The target is a DUF4833 domain-containing protein from the Chryseobacterium group, and the sequence here may be a single domain of it. Its binding site combines a largely hydrophobic helical stretch with neighbouring strands and loops. The structures and binding outcomes below all come from computation, not measurement.

Target sequence: MKLLLLFVCFISIQICKSQTNYPTPDKKGNHLFYIQHSDNHNTFMYDAVMDGKNISEKNPINIYRILYNENAEVKPLTMIQNSMAYGINFKKIDDNFFEFSLKGQKTLKLYLAFNNQQKPAVFLTVNGNKIYLEKMFIQLKNSGLKPSADYILLTGKDFETGKNVSEKVKI

Starting binder: SISFSRFLSDDDFPDFIAIMAIFFSGSSDDDDEDRDAAISELIRIYNEAKNNPNADEDEVDREMIAVLEKYRAR

Structure prediction before any mutation:
Amino acid sequence: MKLLLLFVCFISIQICKSQTNYPTPDKKGNHLFYIQHSDNHNTFMYDAVMDGKNISEKNPINIYRILYNENAEVKPLTMIQNSMAYGINFKKIDDNFFEFSLKGQKTLKLYLAFNNQQKPAVFLTVNGNKIYLEKMFIQLKNSGLKPSADYILLTGKDFETGKNVSEKVKI
Amino acid sequence: SISFSRFLSDDDFPDFIAIMAIFFSGSSDDDDEDRDAAISELIRIYNEAKNNPNADEDEVDREMIAVLEKYRAR
């Protein structure tokens, strides 16, 4: 009886941890933002690439995955991930200023430049609000038969005030 | 995990699902037969590669890209 109660409590604790435990990657070095999805903890990392004091013109953003459910293994993008979904199209607007978009979401325009602390950062205007982007969370539909996406939740800091903000974009 | 293909482990399946969800999220409706065929073909390619320890990751990726490009061009 007591052993069964302990087993049930252990299972309940594990379920609660899994439901609330989306990992937050370490924001080290030239980190810009990351992407997560509602169906797993795999995390797509976007880091600025520096060439001395400047953002690299040839390859301004390095993209890789952290597989948190697989002992936080770090892996590069596959060819299809890079070319169809998480890779970027970019163009230089000016020195240390780039416009880019995801290969898989071309209508969402993002901007890379130095922030007020002289660190590379990504910003965009969404729903009339200018934000420094920290996280993109893609909510998948629970259709069961066919994969589809419902919306993207963009979280970060208000560009002017620095306060935490969230904006939802319908896909 | 111990004997799984180096190319396509169980930890890659969630990313594969996410790619399909993102790529097809702009589809018109639930009755898109071309979308259903493309998704079925991608799942077939994934499962064949997962069960083939000699699968070439780049070749499998190119095959999947060809399916997506064919759908995009329609």

The binder has 74 residues and three helices. Helix 1 lies across the site, helix 2 meets the target loop around K146 and P147, and helix 3 rests on target M79, I80 and M84. Each mutant is made from, and compared with, the best design so far, called the parent. All changes are in the binder.

## Mutant 1

Problem: What happens with D11Y in helix 1, plus E57K and I65Y in helix 3?

Solution: The mutant is a much poorer predicted binder and cannot be placed reliably on the target. In the parent, D11 makes a backbone hydrogen bond to target N42, E57 grazes target T78, and I65 nestles against target M79, I80 and M84. A bulky tyrosine may not fit at 65, but any of the changes could be responsible.

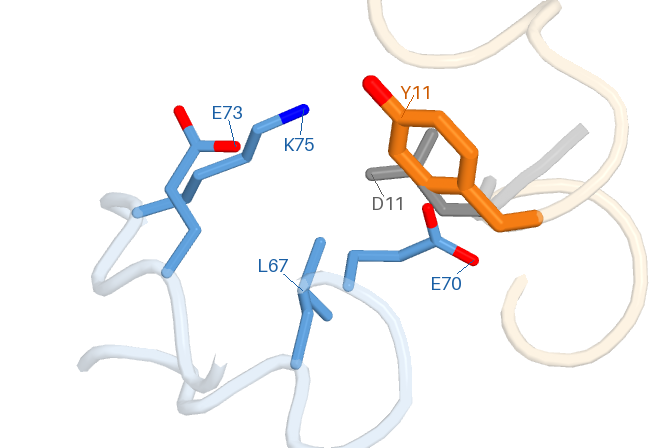
D11Y near target L67, E70, E73 and K75, with the old side chain gray, the new one orange and target residues blue. Dashes in these pictures mark polar contacts in a single prediction; some don't hold up in repeat predictions, and the text doesn't count them.

## Mutant 2

Problem: How do A18K and S25Q in helix 1 fare alongside D58G in helix 3?

Solution: They give a much poorer predicted binder with no dependable pose. The parent's A18, S25 and D58 touch target H37, I171 and M79 respectively. Longer side chains could crowd the interface and glycine could loosen the helix, though these effects cannot be separated.

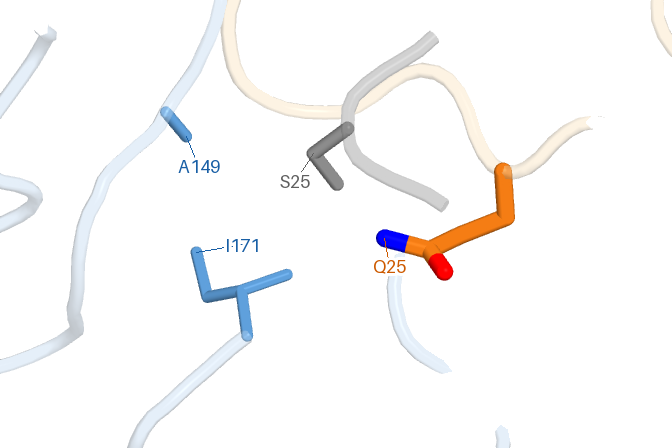
S25Q laid onto the parent's pose, near target A149 and I171.

## Mutant 3

Problem: Does S9N, in the loop before helix 1, make a difference?

Solution: Yes, it is a poorer predicted binder, and its position on the target becomes uncertain. S9 has no lasting target contact, so the contacts do not explain this.

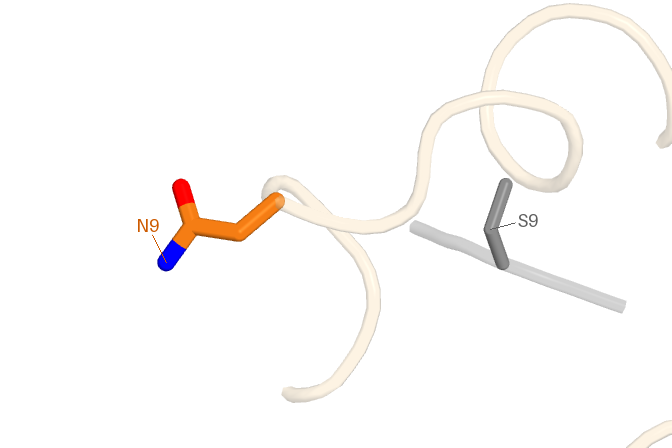
S9N laid onto the parent's pose, with no target residue close enough to draw.

## Mutant 4

Problem: What do D58K, D61E and E69D do to helix 3?

Solution: The result is a much poorer predicted binder, without a trustworthy pose. In the parent, D58 leans on target M79, E69 leans on target M84, and D61 hydrogen bonds to the backbone of target M79 and I80. Glutamate keeps the charge at 61 but may overreach those bonds. The other changes could also contribute.

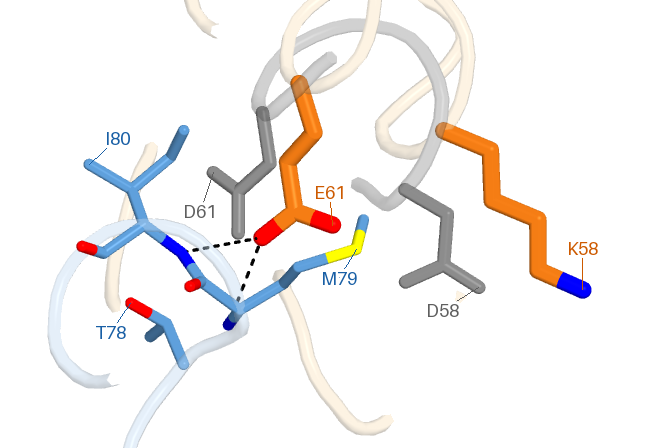
D61E and D58K near target T78, M79 and I80.

## Mutant 5

Problem: What comes of I17L, I19V and G26S, all in helix 1?

Solution: This is a much better predicted binder and becomes the parent, with all three changes carried forward. I17 only brushed target D39 and P147, whereas L17 settles against the proline's nonpolar ring. V19 keeps the contacts with target I80 and Q81 and adds A85. G26 had no consistent partner, but S26 hydrogen bonds to the backbone of target G104 and touches Q105.

Binder R35 also no longer sits near the like-charged target K146. Closer packing and the new hydrogen bond plausibly help, but no single change can take the credit.

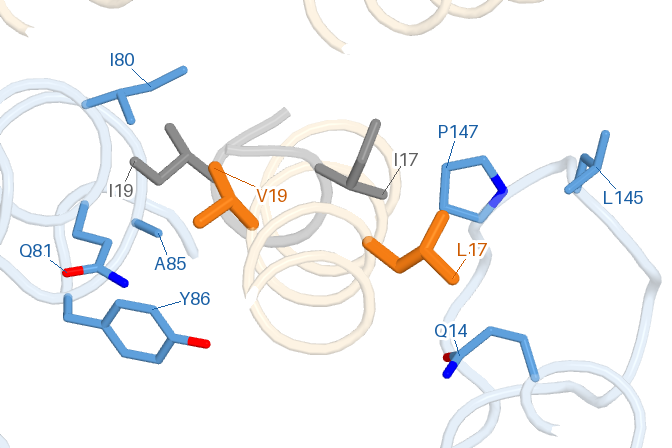
I19V and I17L near target I80, Q81, A85, Y86, L145 and P147.

## Mutant 6

Problem: What does the charge reversal R72E do in helix 3?

Solution: It yields a poorer predicted binder. R72 sits near the similarly positive target K106, and E72 turns that pairing into a salt bridge. Meanwhile, binder I22 loses contact with target A85. The lost packing may outweigh the bridge, since charge pairs often add little when exposed to water.

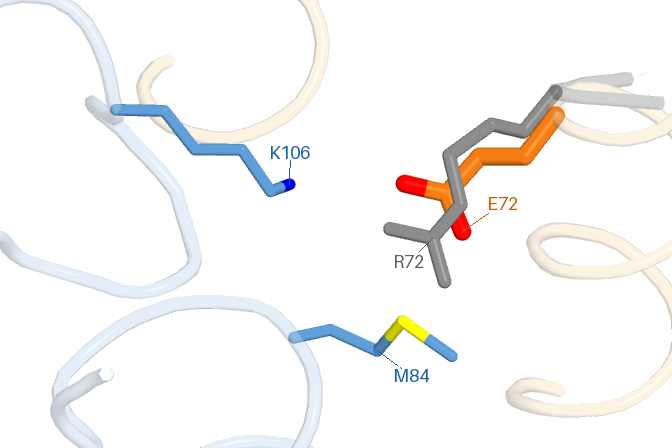
R72E near target M84 and K106.

## Mutant 7

Problem: How does the binder respond to D11N in helix 1, with I43H and N47L in helix 2?

Solution: It becomes a poorer predicted binder. N11 still touches target E70, without aspartate's charge repulsion. I43 rested against target L145, which the more polar H43 hardly reaches, and position 47 has no regular partner before or after. Weaker hydrophobic packing at 43 is a possible cause.

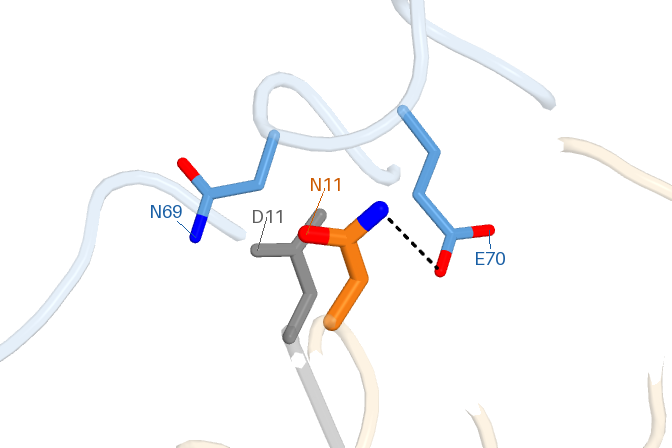
D11N near target N69 and E70.

## Mutant 8

Problem: What is the effect of F16M in helix 1?

Solution: A much poorer predicted binder results, with no reliable placement. F16 makes no sustained target contact, so the interface offers no direct explanation. Its ring may support the binder's own fold in a way that flexible methionine cannot.

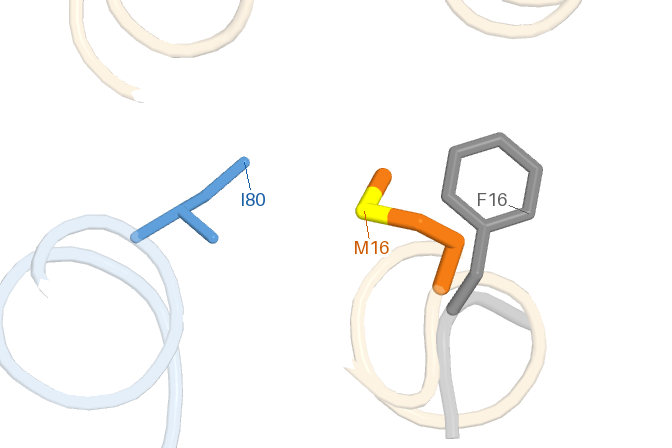
F16M near target I80.

## Mutant 9

Problem: How does shortening a helix 1 side chain with L17A play out?

Solution: The mutant is a much poorer predicted binder. L17 lies against target P147, while alanine's methyl group scarcely reaches it. This suggests that position 17 needs enough nonpolar bulk to cover the proline.

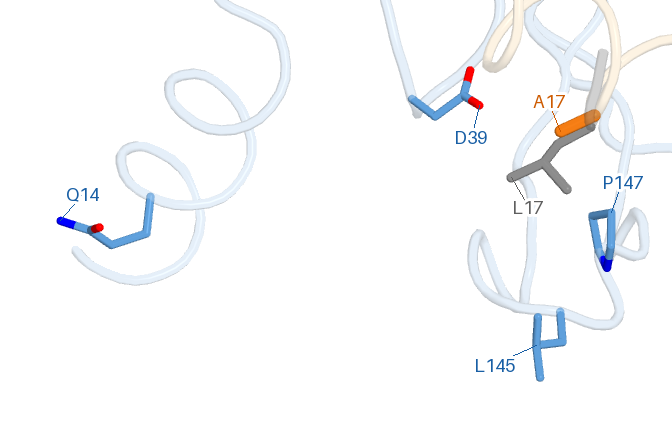
L17A near target D39, L145 and P147.

## Mutant 10

Problem: What does D11N do on its own?

Solution: It is a comparable predicted binder, and the parent stays. Asparagine removes the repulsion from target E70 but also loses contact with it, for no apparent net benefit. The decline in mutant 7 therefore probably involves I43H, N47L or both.

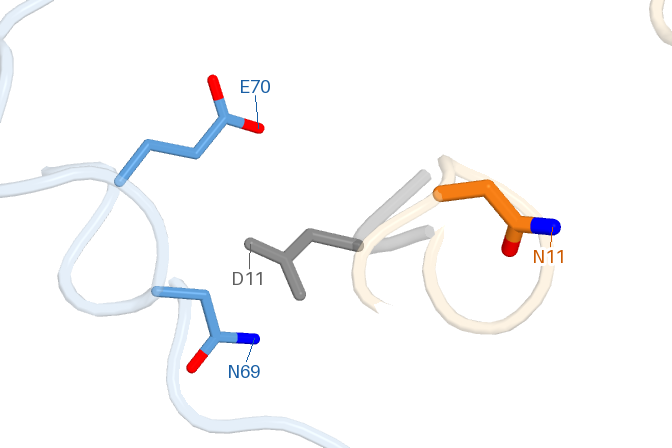
D11N near target N69 and E70.

## Mutant 11

Problem: How does D61S fare in helix 3?

Solution: It makes a much poorer predicted binder. S61 still touches target M79, but the contact with I80 and the hydrogen bonds to the backbone of both residues are gone. Aspartate is well suited to the exposed backbone NH groups at the start of a helix, and serine is probably too short to stand in.

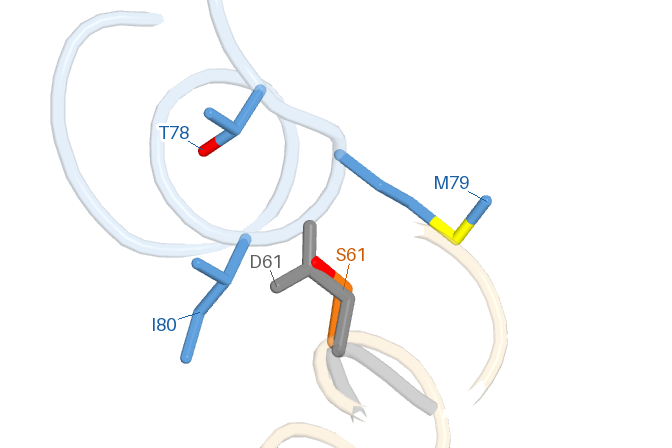
D61S near target T78, M79 and I80.

## Mutant 12

Problem: What about a hydrophobic side chain there, with D61L?

Solution: This too is a much poorer predicted binder, and its pose is unresolved. Leucine resembles aspartate in shape and might seem to suit target M79 and I80, but its side chain cannot hydrogen bond to their backbone.

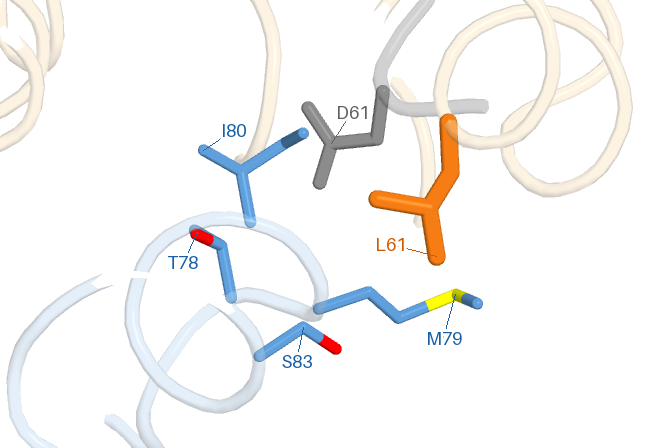
D61L near target T78, M79, I80 and S83.

## Mutant 13

Problem: What follows from D36Y in helix 2?

Solution: The change produces a poorer predicted binder. D36 forms a salt bridge with target K146, whereas Y36 only skims target L145. Binder S25 gains a hydrogen bond to the backbone of target A149, but L17 loses its hold on target P147. The acid may help keep the binder seated against this loop.

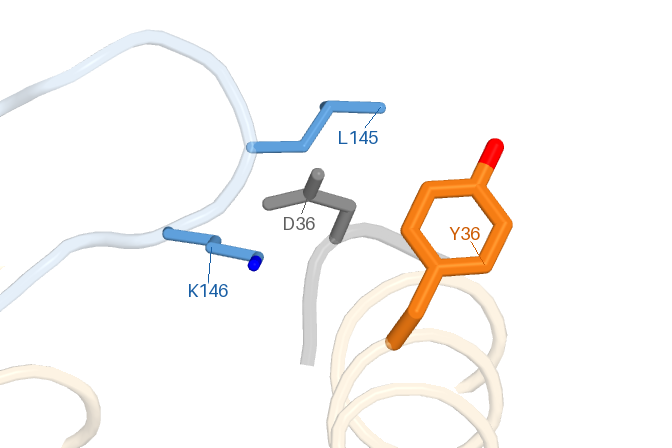
D36Y near target L145 and K146.

## Mutant 14

Problem: How does D61I compare with the parent?

Solution: It is a much poorer predicted binder, with no credible pose. Like leucine, isoleucine cannot replace the hydrogen bonds to target M79 and I80. Taken together, the variants at 61 suggest that both aspartate's polar group and its reach matter.

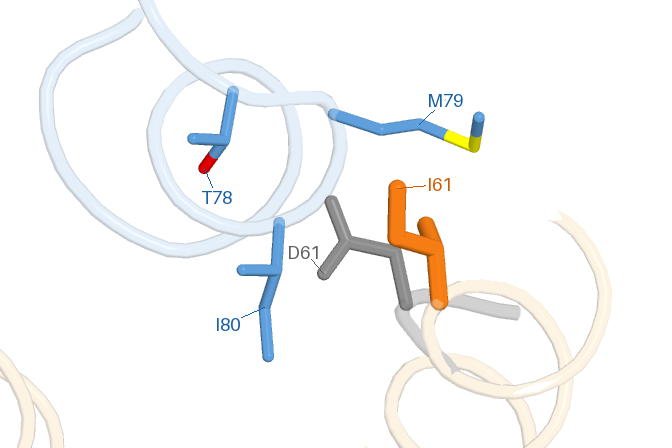
D61I laid onto the parent's pose, near target T78, M79 and I80.

## Mutant 15

Problem: What happens when I65A trims a side chain in helix 3?

Solution: The mutant is a much poorer predicted binder and has no settled placement. I65 fits against target M79, I80 and M84, where alanine would probably leave a gap. The larger tyrosine also fared badly, albeit with other changes, which is consistent with a preference for a medium-sized hydrophobic residue.

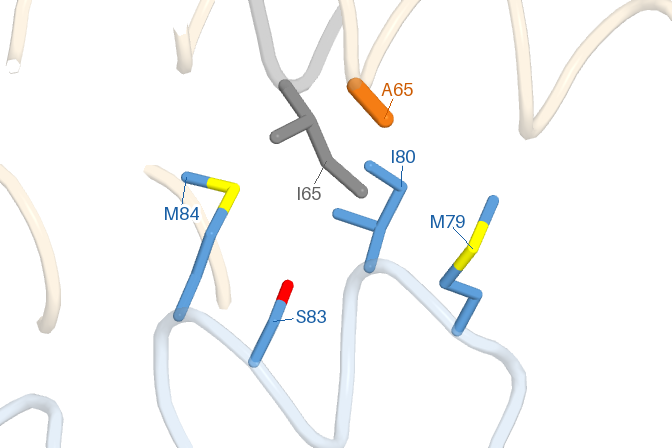
I65A near target M79, I80, S83 and M84.

## Mutant 16

Problem: Does S27F, in the loop after helix 1, matter?

Solution: Yes, it gives a better predicted binder and becomes the parent. Neither serine nor phenylalanine keeps a target contact here, and binder V19 even loses touch with target A85. The contacts leave the gain unexplained, though the ring might steady the binder's loop.

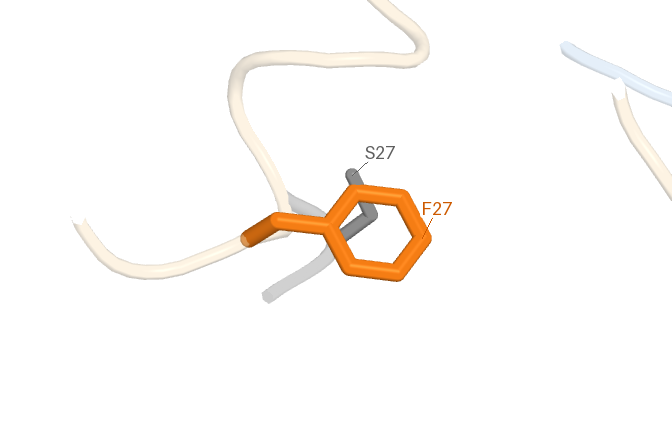
S27F, with no target residue close enough to draw.

## Mutant 17

Problem: What does P14K do in helix 1?

Solution: The mutant is a better predicted binder, and the change is kept. P14 rested on target N40, while K14 lies along target D39 and hydrogen bonds to its backbone. Elsewhere, binder D11 gains a hydrogen bond to target N69 and V19 regains target A85, although L68 loses target I80. Lysine can donate hydrogen bonds that proline cannot, which probably suits this polar loop.

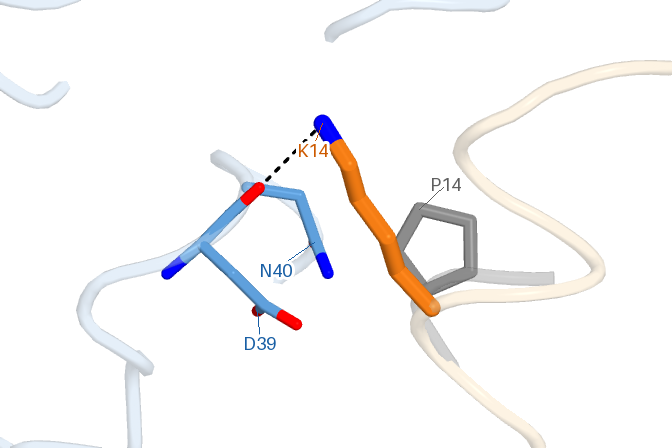
P14K near target D39 and N40.

## What this target wants

The best design is mutant 17, which carries P14K, I17L, I19V, G26S and S27F. It is a much better predicted binder than the start, with a confidently modelled interface.

Final binder: SISFSRFLSDDDFKDFLAVMAIFFSSFSDDDDEDRDAAISELIRIYNEAKNNPNADEDEVDREMIAVLEKYRAR

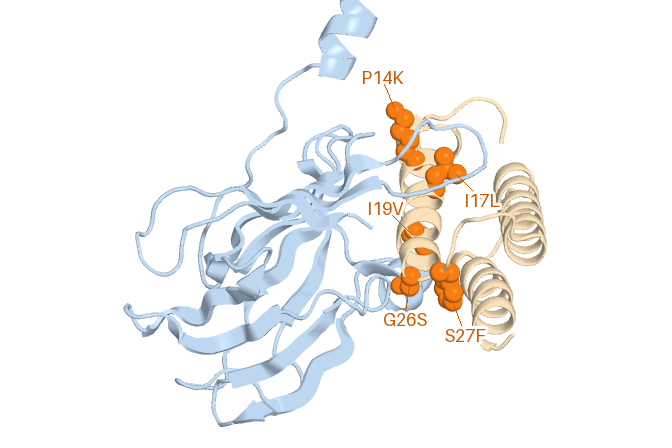
The final complex, with the target pale blue, the binder pale orange and side chains that differ from the start as orange spheres.

The predictions favor hydrophobic packing on two patches. Binder I65 covers target M79, I80 and M84, and binder L17 covers target P147, and both appear to need more bulk than alanine. Nonpolar V19, M20, I22 and F23 extend this packing in the model, though none was changed alone.

They also favor well-placed polar groups: above all aspartate at binder 61 for the backbone of target M79 and I80, then an acid at 36 for target K146 and lysine at 14 for target D39. Binder S26 bonds to the backbone of target G104, but its own contribution is untested. Away from direct contacts, the predictions prefer S9, F16 and F27.

The changes to avoid, by these predictions, are shrinking the hydrophobic anchors, replacing D61 and trading the salt bridge at 36 for an aromatic ring. Relieving like-charge pairs is no sure gain either, as it makes little difference at binder 11 and gives a poorer predicted binder at 72.